Editing a nanobody against the copper chaperone PCu(A)C

The target was the copper chaperone PCu(A)C from Alphaproteobacteria.

Target sequence: MDYGNSQRRWLTMAIVLAWRAVSSRSAAAQDRLPVPLVVSGAWAQAVPPEARESKGFVIVRNTGTTMDRLVSAWSPDVETVRLRERDPVSATEFRPAAEGLPVPTDGTLTMEAEGPHLALNGLRQPLRSGDMIRVFLRFERAGEIAVELRGHDH

Starting nanobody, numbered sequentially along the chain: QVQLQESGGGLVQPGGSLRLSCAASGFTISSSSMYWVRQAPEKGLEWVSTIFSIGNSTYYKDSVKGRFTVSRDNAKNTLYLQMNSLKPEDAAQYYCATHDPFGRPFGYRGQGTQVTVSS

Predicted complex (target, then binder):
Amino acid sequence: MDYGNSQRRWLTMAIVLAWRAVSSRSAAAQDRLPVPLVVSGAWAQAVPPEARESKGFVIVRNTGTTMDRLVSAWSPDVETVRLRERDPVSATEFRPAAEGLPVPTDGTLTMEAEGPHLALNGLRQPLRSGDMIRVFLRFERAGEIAVELRGHDH
Amino acid sequence: QVQLQESGGGLVQPGGSLRLSCAASGFTISSSSMYWVRQAPEKGLEWVSTIFSIGNSTYYKDSVKGRFTVSRDNAKNTLYLQMNSLKPEDAAQYYCATHDPFGRPFGYRGQGTQVTVSS
Repeated sequence: MDYGNSQRRWLTMAIVLAWRAVSSRSAAAQDRLPVPLVVSGAWAQAVPPEARESKGFVIVRNTGTTMDRLVSAWSPDVETVRLRERDPVSATEFRPAAEGLPVPTDGTLTMEAEGPHLALNGLRQPLRSGDMIRVFLRFERAGEIAVELRGHDH
Repeated sequence: QVQLQESGGGLVQPGGSLRLSCAASGFTISSSSMYWVRQAPEKGLEWVSTIFSIGNSTYYKDSVKGRFTVSRDNAKNTLYLQMNSLKPEDAAQYYCATHDPFGRPFGYRGQGTQVTVSS
């Protein structure tokens, strides 16, 4: 079963295409009708040069009328990216977001160190303040959106 | 059954060009993001290029930007990688890839096609 035959309603998509975005910038807005998701606040924790793991954060605003869901993420700059959420049983633990992270209609998914976040495992290069990690976020309805996470000391 | 079959590899001199093809079956190539990845001997998989299903936006590893172009032909259900100005460091086994049901971006891959660059 191909992903394209899912309930995502790809057949109702708006405008597709023309720009060839060869830069490291986000290309989510090119060549289609407006994707109702706006991604902002993209950063990652800077870590010591020997560290292999970090956390990444984005803010996703849904300006549309249909809920979406962040279902996975990946990066060429790390070995794996995993979605984490607070464990509903243990307030101090995190668990995999096995069903993804919801982005409510007319609402916001906010990632933060004590809440939902991207677990960045297997950093391929040091992640210092000001360094950039490219991440591709896959949404159930909107498809993939490219973001750059800027390293921050905080 | 998802199947991907790469072709078009070969031996070229530095500065030469190749066009790789990836024939897909078992799914509609326009419905998924598609990737090119490569693997040199005794190295891990290295991401090369992405083309999104929606919007057809393209992304490239920095070292290949301006030299490689990913595209697809939906009528032939085929993905392409045009590689120009090839360098010795581009020599590798090249695979096309897409998400498997577990969300792994390179979970489905073909057998690959070899690109060799020698002077």

All structures here were computed, and every effect on binding is a prediction drawn from them rather than a measurement.

The first mutant carried I29F in the nanobody's CDR1, and its predicted binding was, in a word, better. Neither isoleucine nor phenylalanine made a steady contact with the target, so direct contacts did not explain the gain. The pose shifted, perhaps because the larger ring changed how the loop sat. I29F was carried forward.

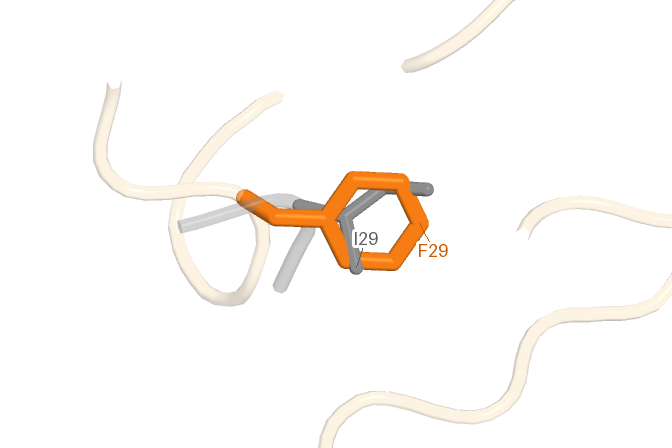
I29F, with the old binder overlaid on the new pose, the old side chain gray and the new one orange; target residues, blue in close-ups, are too distant to appear here. These views use one predicted model apiece and draw its polar contacts as dashes; the discussion ignores those that don't recur across predictions.

In the models, T50Y in CDR2 appeared to compromise binding severely. Threonine had rested against the target's F136, whereas the tyrosine mutant could not be placed with confidence. A space that suited a small side chain probably had no room for a ring, and T50 stayed.

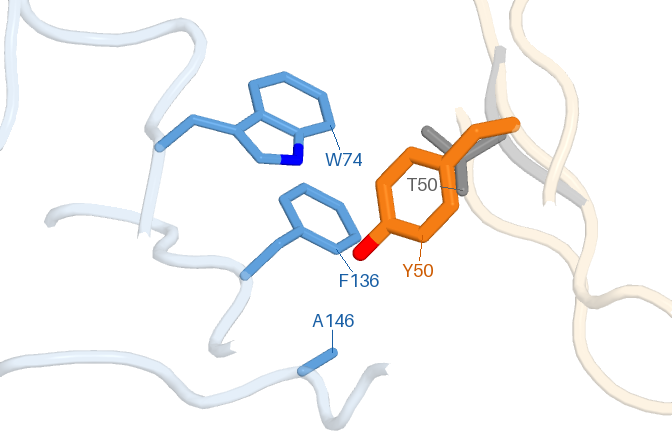
T50Y on the earlier design's pose, with target residues W74, F136 and A146.

With S53V and G55A applied together in CDR2, predicted binding was reduced. Neither position held a steady contact before or after, although the pose moved and the binder's H99 came to lie against the target's E144. The contacts did not account for the loss, and neither edit could be blamed alone. Both were dropped.

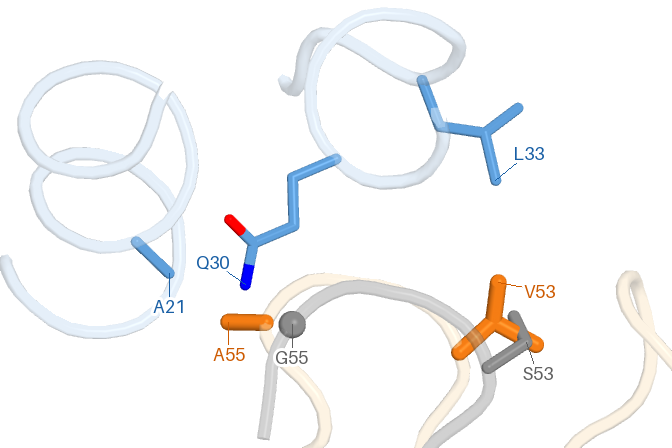
S53V and G55A, with the old binder overlaid on the new pose and target residues A21, Q30 and L33.

For P105W in CDR3, the short verdict on predicted binding was much worse. Proline had packed against the target's W74, and with tryptophan no reliable pose emerged. Proline's compact ring often sits well on an aromatic face and also restrains the backbone, so both fit and loop shape may have suffered. P105 was kept.

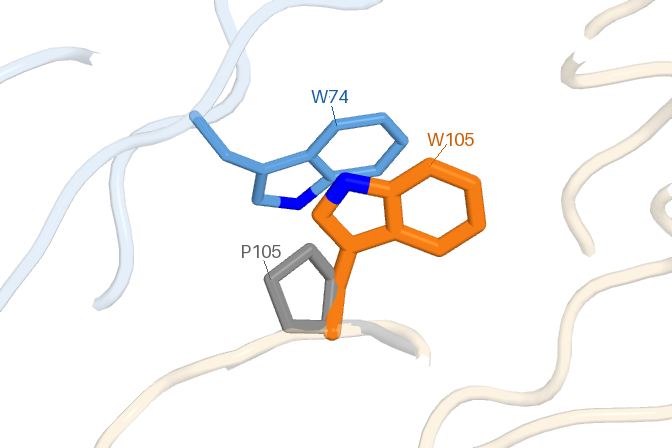
P105W on the earlier design's pose, with the target's W74.

By the calculations, H99W in CDR3 appeared to be neutral. Histidine had leaned on the target's R138. In a shifted pose, tryptophan kept that contact, reached the target's W74 and E144, and formed a hydrogen bond to E144. Touching more of the target brought no clear advantage, so the best design so far retained H99.

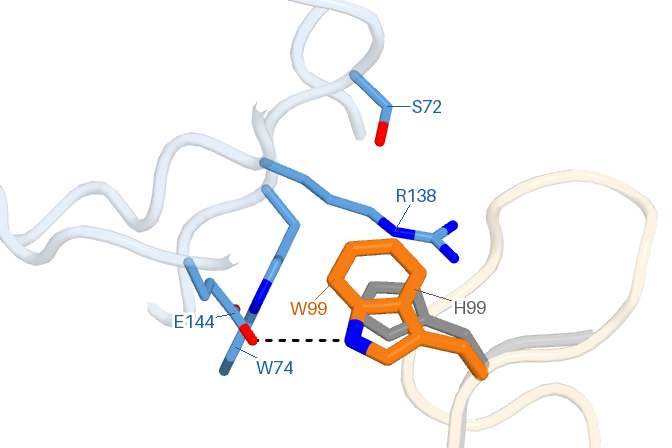
H99W with target residues S72, W74, R138 and E144.

With F52K in CDR2, binding was expected to fall sharply. Phenylalanine had covered the target's F136, E144 and I145, while lysine left the pose uncertain. A positive charge might seem a natural partner for E144, but this largely nonpolar patch probably needed a hydrophobic cover. The edit was discarded.

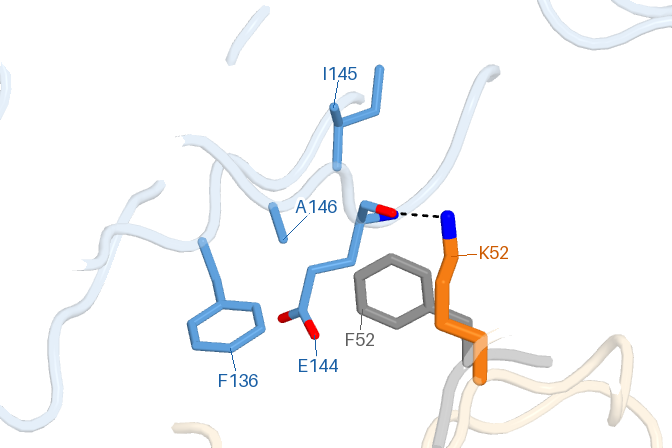
F52K with target residues F136, E144, I145 and A146.

The prediction for Y35D in CDR1 came down to two words: far worse. Tyrosine had pressed against the target's W74 and hydrogen-bonded to its E144, and the mutant had no dependable pose. Aspartate removed the ring and would have put a negative charge near a glutamate, either of which could explain the loss. Y35 remained.

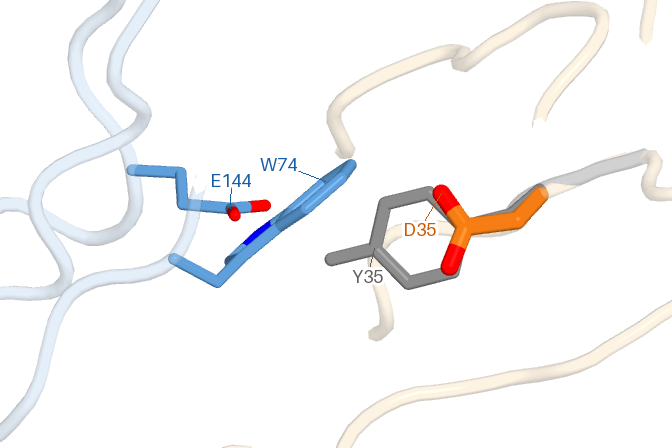
Y35D on the earlier design's pose, with target residues W74 and E144.

As modelled, the CDR2 pair T50Q and S53D appeared to weaken binding greatly. T50 had touched the target's F136, S53 had lacked a steady partner, and the new complex could not be modelled confidently. Crowding at position 50 would fit both this mutant and T50Y, but the added charge at 53 might also have mattered. Neither edit was kept.

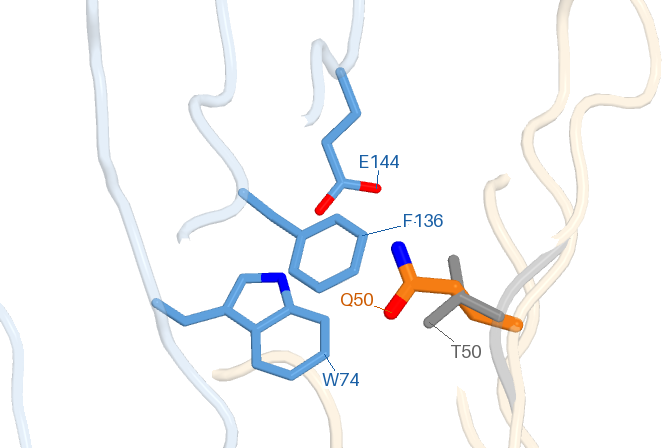
T50Q on the earlier design's pose, with target residues W74, F136 and E144.

With P105L applied in CDR3, computed binding was greatly reduced. Proline's contact with the target's W74 gave way to an uncertain pose. Since leucine and tryptophan both fared badly, hydrophobicity alone seemed insufficient, and proline's shape or stiffness was the likelier requirement. Proline again stayed.

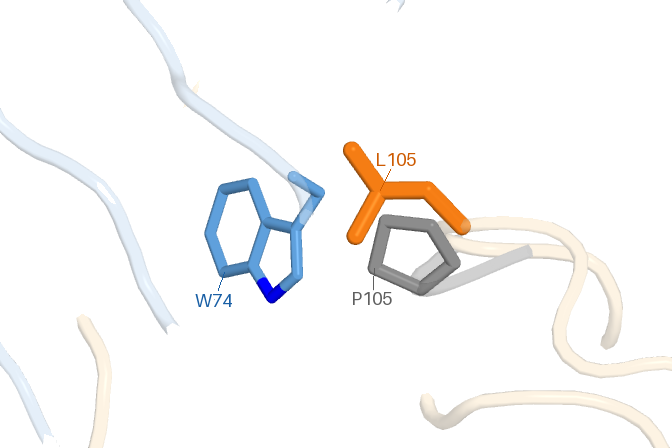
P105L on the earlier design's pose, with the target's W74.

One word summed up the prediction for I54L in CDR2: better. Isoleucine had touched the target's R32 in the starting design but had no steady contact once I29F was in place. Leucine settled against the target's D31 and R32, and as the pose shifted, the binder's Y35 regained packing on E144 that it had shown at the start. The two side chains are the same size, so branching farther from the backbone may have given the better fit. I54L joined I29F in the best design so far.

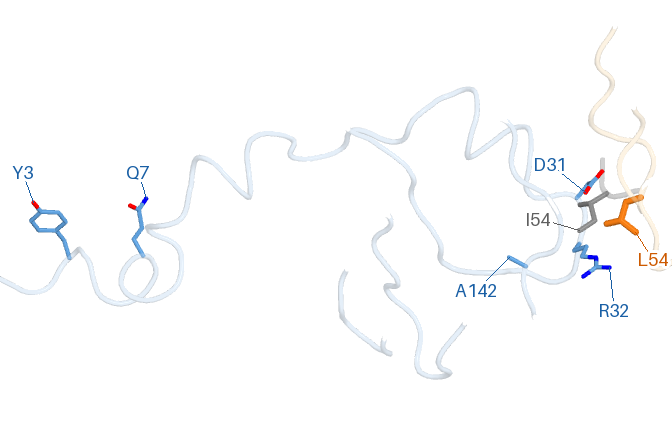
I54L with target residues including D31, R32 and A142.

According to the models, L54V at the same position appeared to compromise binding. Valine lost leucine's contacts with the target's D31 and R32, the pose moved, and the binder's Y35 stopped packing against E144. Valine, like isoleucine, branches right beside the backbone, which supported the idea that shape mattered here. L54 was retained.

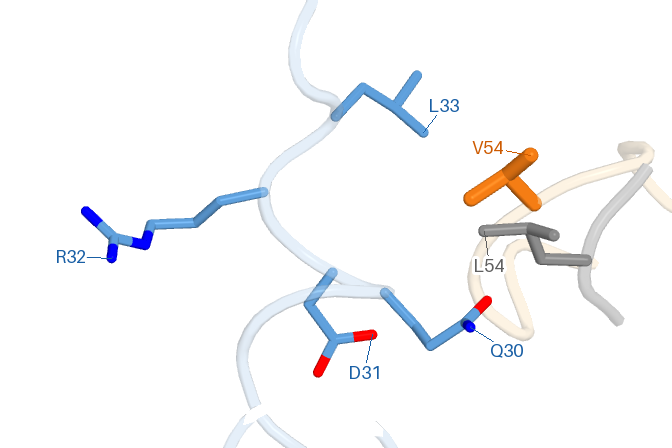
L54V with target residues Q30, D31, R32 and L33.

With G55Q in CDR2, binding was predicted to weaken. Glycine had made no steady contact, whereas glutamine hydrogen-bonded to the backbone of the target's L33. However, the pose shifted and the binder's Y35 lost its packing on E144, so the new bond may have come at the expense of fit elsewhere. The best design so far was unchanged.

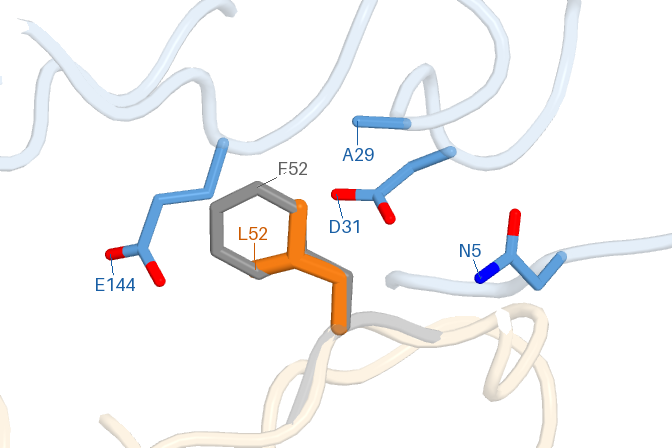
F52L, with the old binder overlaid on the new pose and target residues N5, A29, D31 and E144.

That mutant had been directly preceded by F52L, also in CDR2 and made on the same design, for which the prediction was, in a word, neutral. Phenylalanine had spanned the target's F136, E144 and I145, while leucine, in a shifted pose, touched only E144. Set beside F52K, this suggested that nonpolar character mattered more than the ring. It too left the best design so far unchanged.

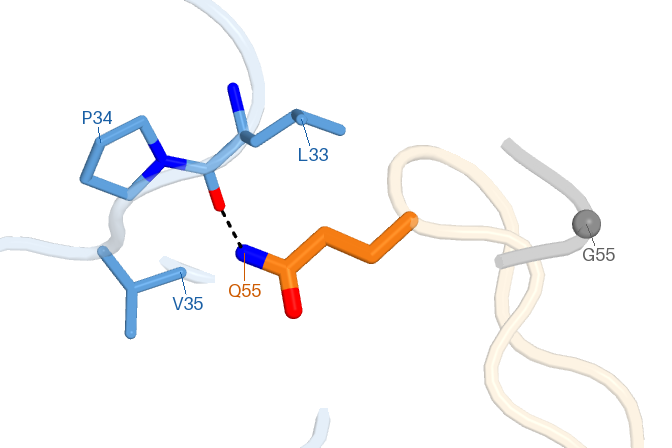
G55Q, with the old binder overlaid on the new pose and target residues L33, P34 and V35.

In the calculations, L54V in CDR2 with P105E in CDR3 appeared to damage binding badly. L54 had lain against the target's D31 and R32, and P105 against its W74, but the double mutant had no trustworthy pose. L54V alone had cost less, which suggested that replacing proline with a charged side chain added to the harm. Both edits were dropped.

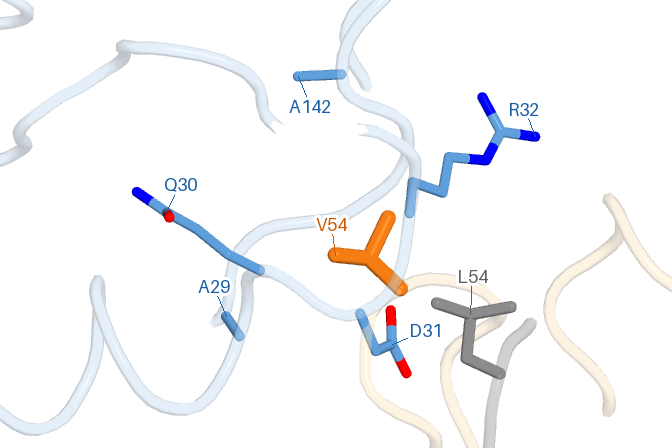
L54V on the earlier design's pose, with target residues including A29, D31 and R32.

With S33W in CDR1 and G103S in CDR3, predicted binding dropped steeply. S33 had hydrogen-bonded to the target's E144, and G103 had only grazed its S72 and R138. No convincing pose remained. Putting a bulky ring in place of a small hydrogen-bonding group was a plausible cause, but losing glycine could also have disturbed CDR3, and neither edit was tried alone. Neither was carried forward.

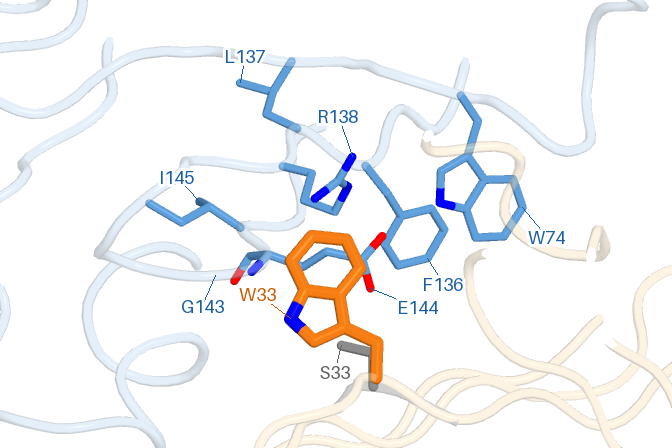
S33W on the earlier design's pose, with target residues including W74, F136, R138 and E144.

For F52L and G55Q together in CDR2, the one-word prediction was better. The pose shifted, and leucine kept phenylalanine's contacts with the target's F136 and E144, though not I145. Glutamine brushed the target's A29 and R32, where glycine had made no steady contact. Separately these edits had been neutral and harmful, so the gain belonged to the pair, perhaps because the smaller residue at 52 allowed a pose that accommodated glutamine. Both were kept.

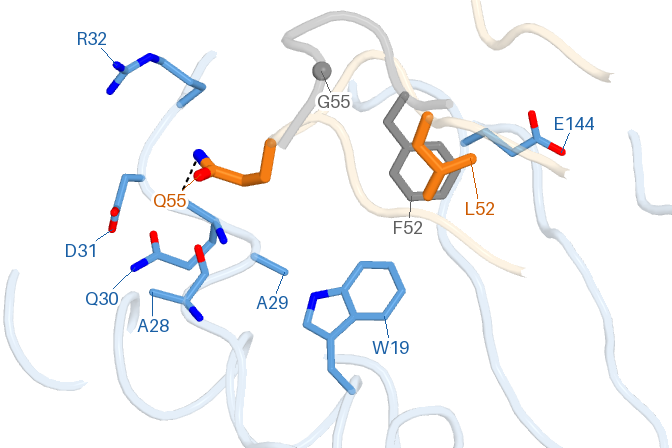
F52L and G55Q with target residues including A29, R32 and E144.

The best design overall carried I29F, F52L, I54L and G55Q. It had a confidently modelled interface and was predicted to bind far better than the start.

Final sequence: QVQLQESGGGLVQPGGSLRLSCAASGFTFSSSSMYWVRQAPEKGLEWVSTILSLQNSTYYKDSVKGRFTVSRDNAKNTLYLQMNSLKPEDAAQYYCATHDPFGRPFGYRGQGTQVTVSS

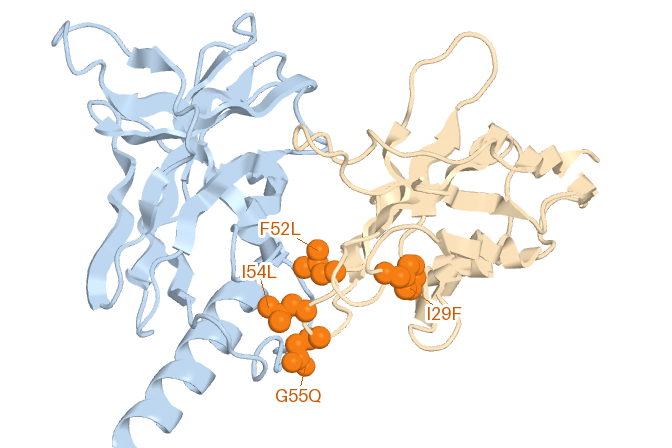
The whole final complex, with the target pale blue, the binder pale orange and the side chains that differ from the start as orange spheres.

The predictions favored a binder that covered W74 and F136 on the target's strands while offering hydrogen bonds to its E144. In the final model, the binder's Y35, W47, P105 and F106 lay against W74, its T50, L52 and Y59 covered F136, and its S33 and Y35 hydrogen-bonded to E144. The binder's H99 rested on the target's R138, while a salt bridge from D62 and a backbone hydrogen bond from Y60 held the target's R134. W47, Y59, Y60, D62 and F106 were never edited, so their roles rested on modelled contacts alone.

Among the edited binder positions, the predictions favored tyrosine at 35, a small threonine at 50, a hydrophobic side chain at 52 and proline at 105, with either histidine or tryptophan at 99. They also favored phenylalanine at 29, leucine over isoleucine or valine at 54, and glutamine at 55 only alongside L52, although none of these three was among the firm contacts of the final model. They argued against bulk at 50, aspartate at 35, lysine at 52 and replacing P105, and, less certainly, against bulk at 33. They also argued against counting a new contact as a gain without checking what had happened to the rest of the interface.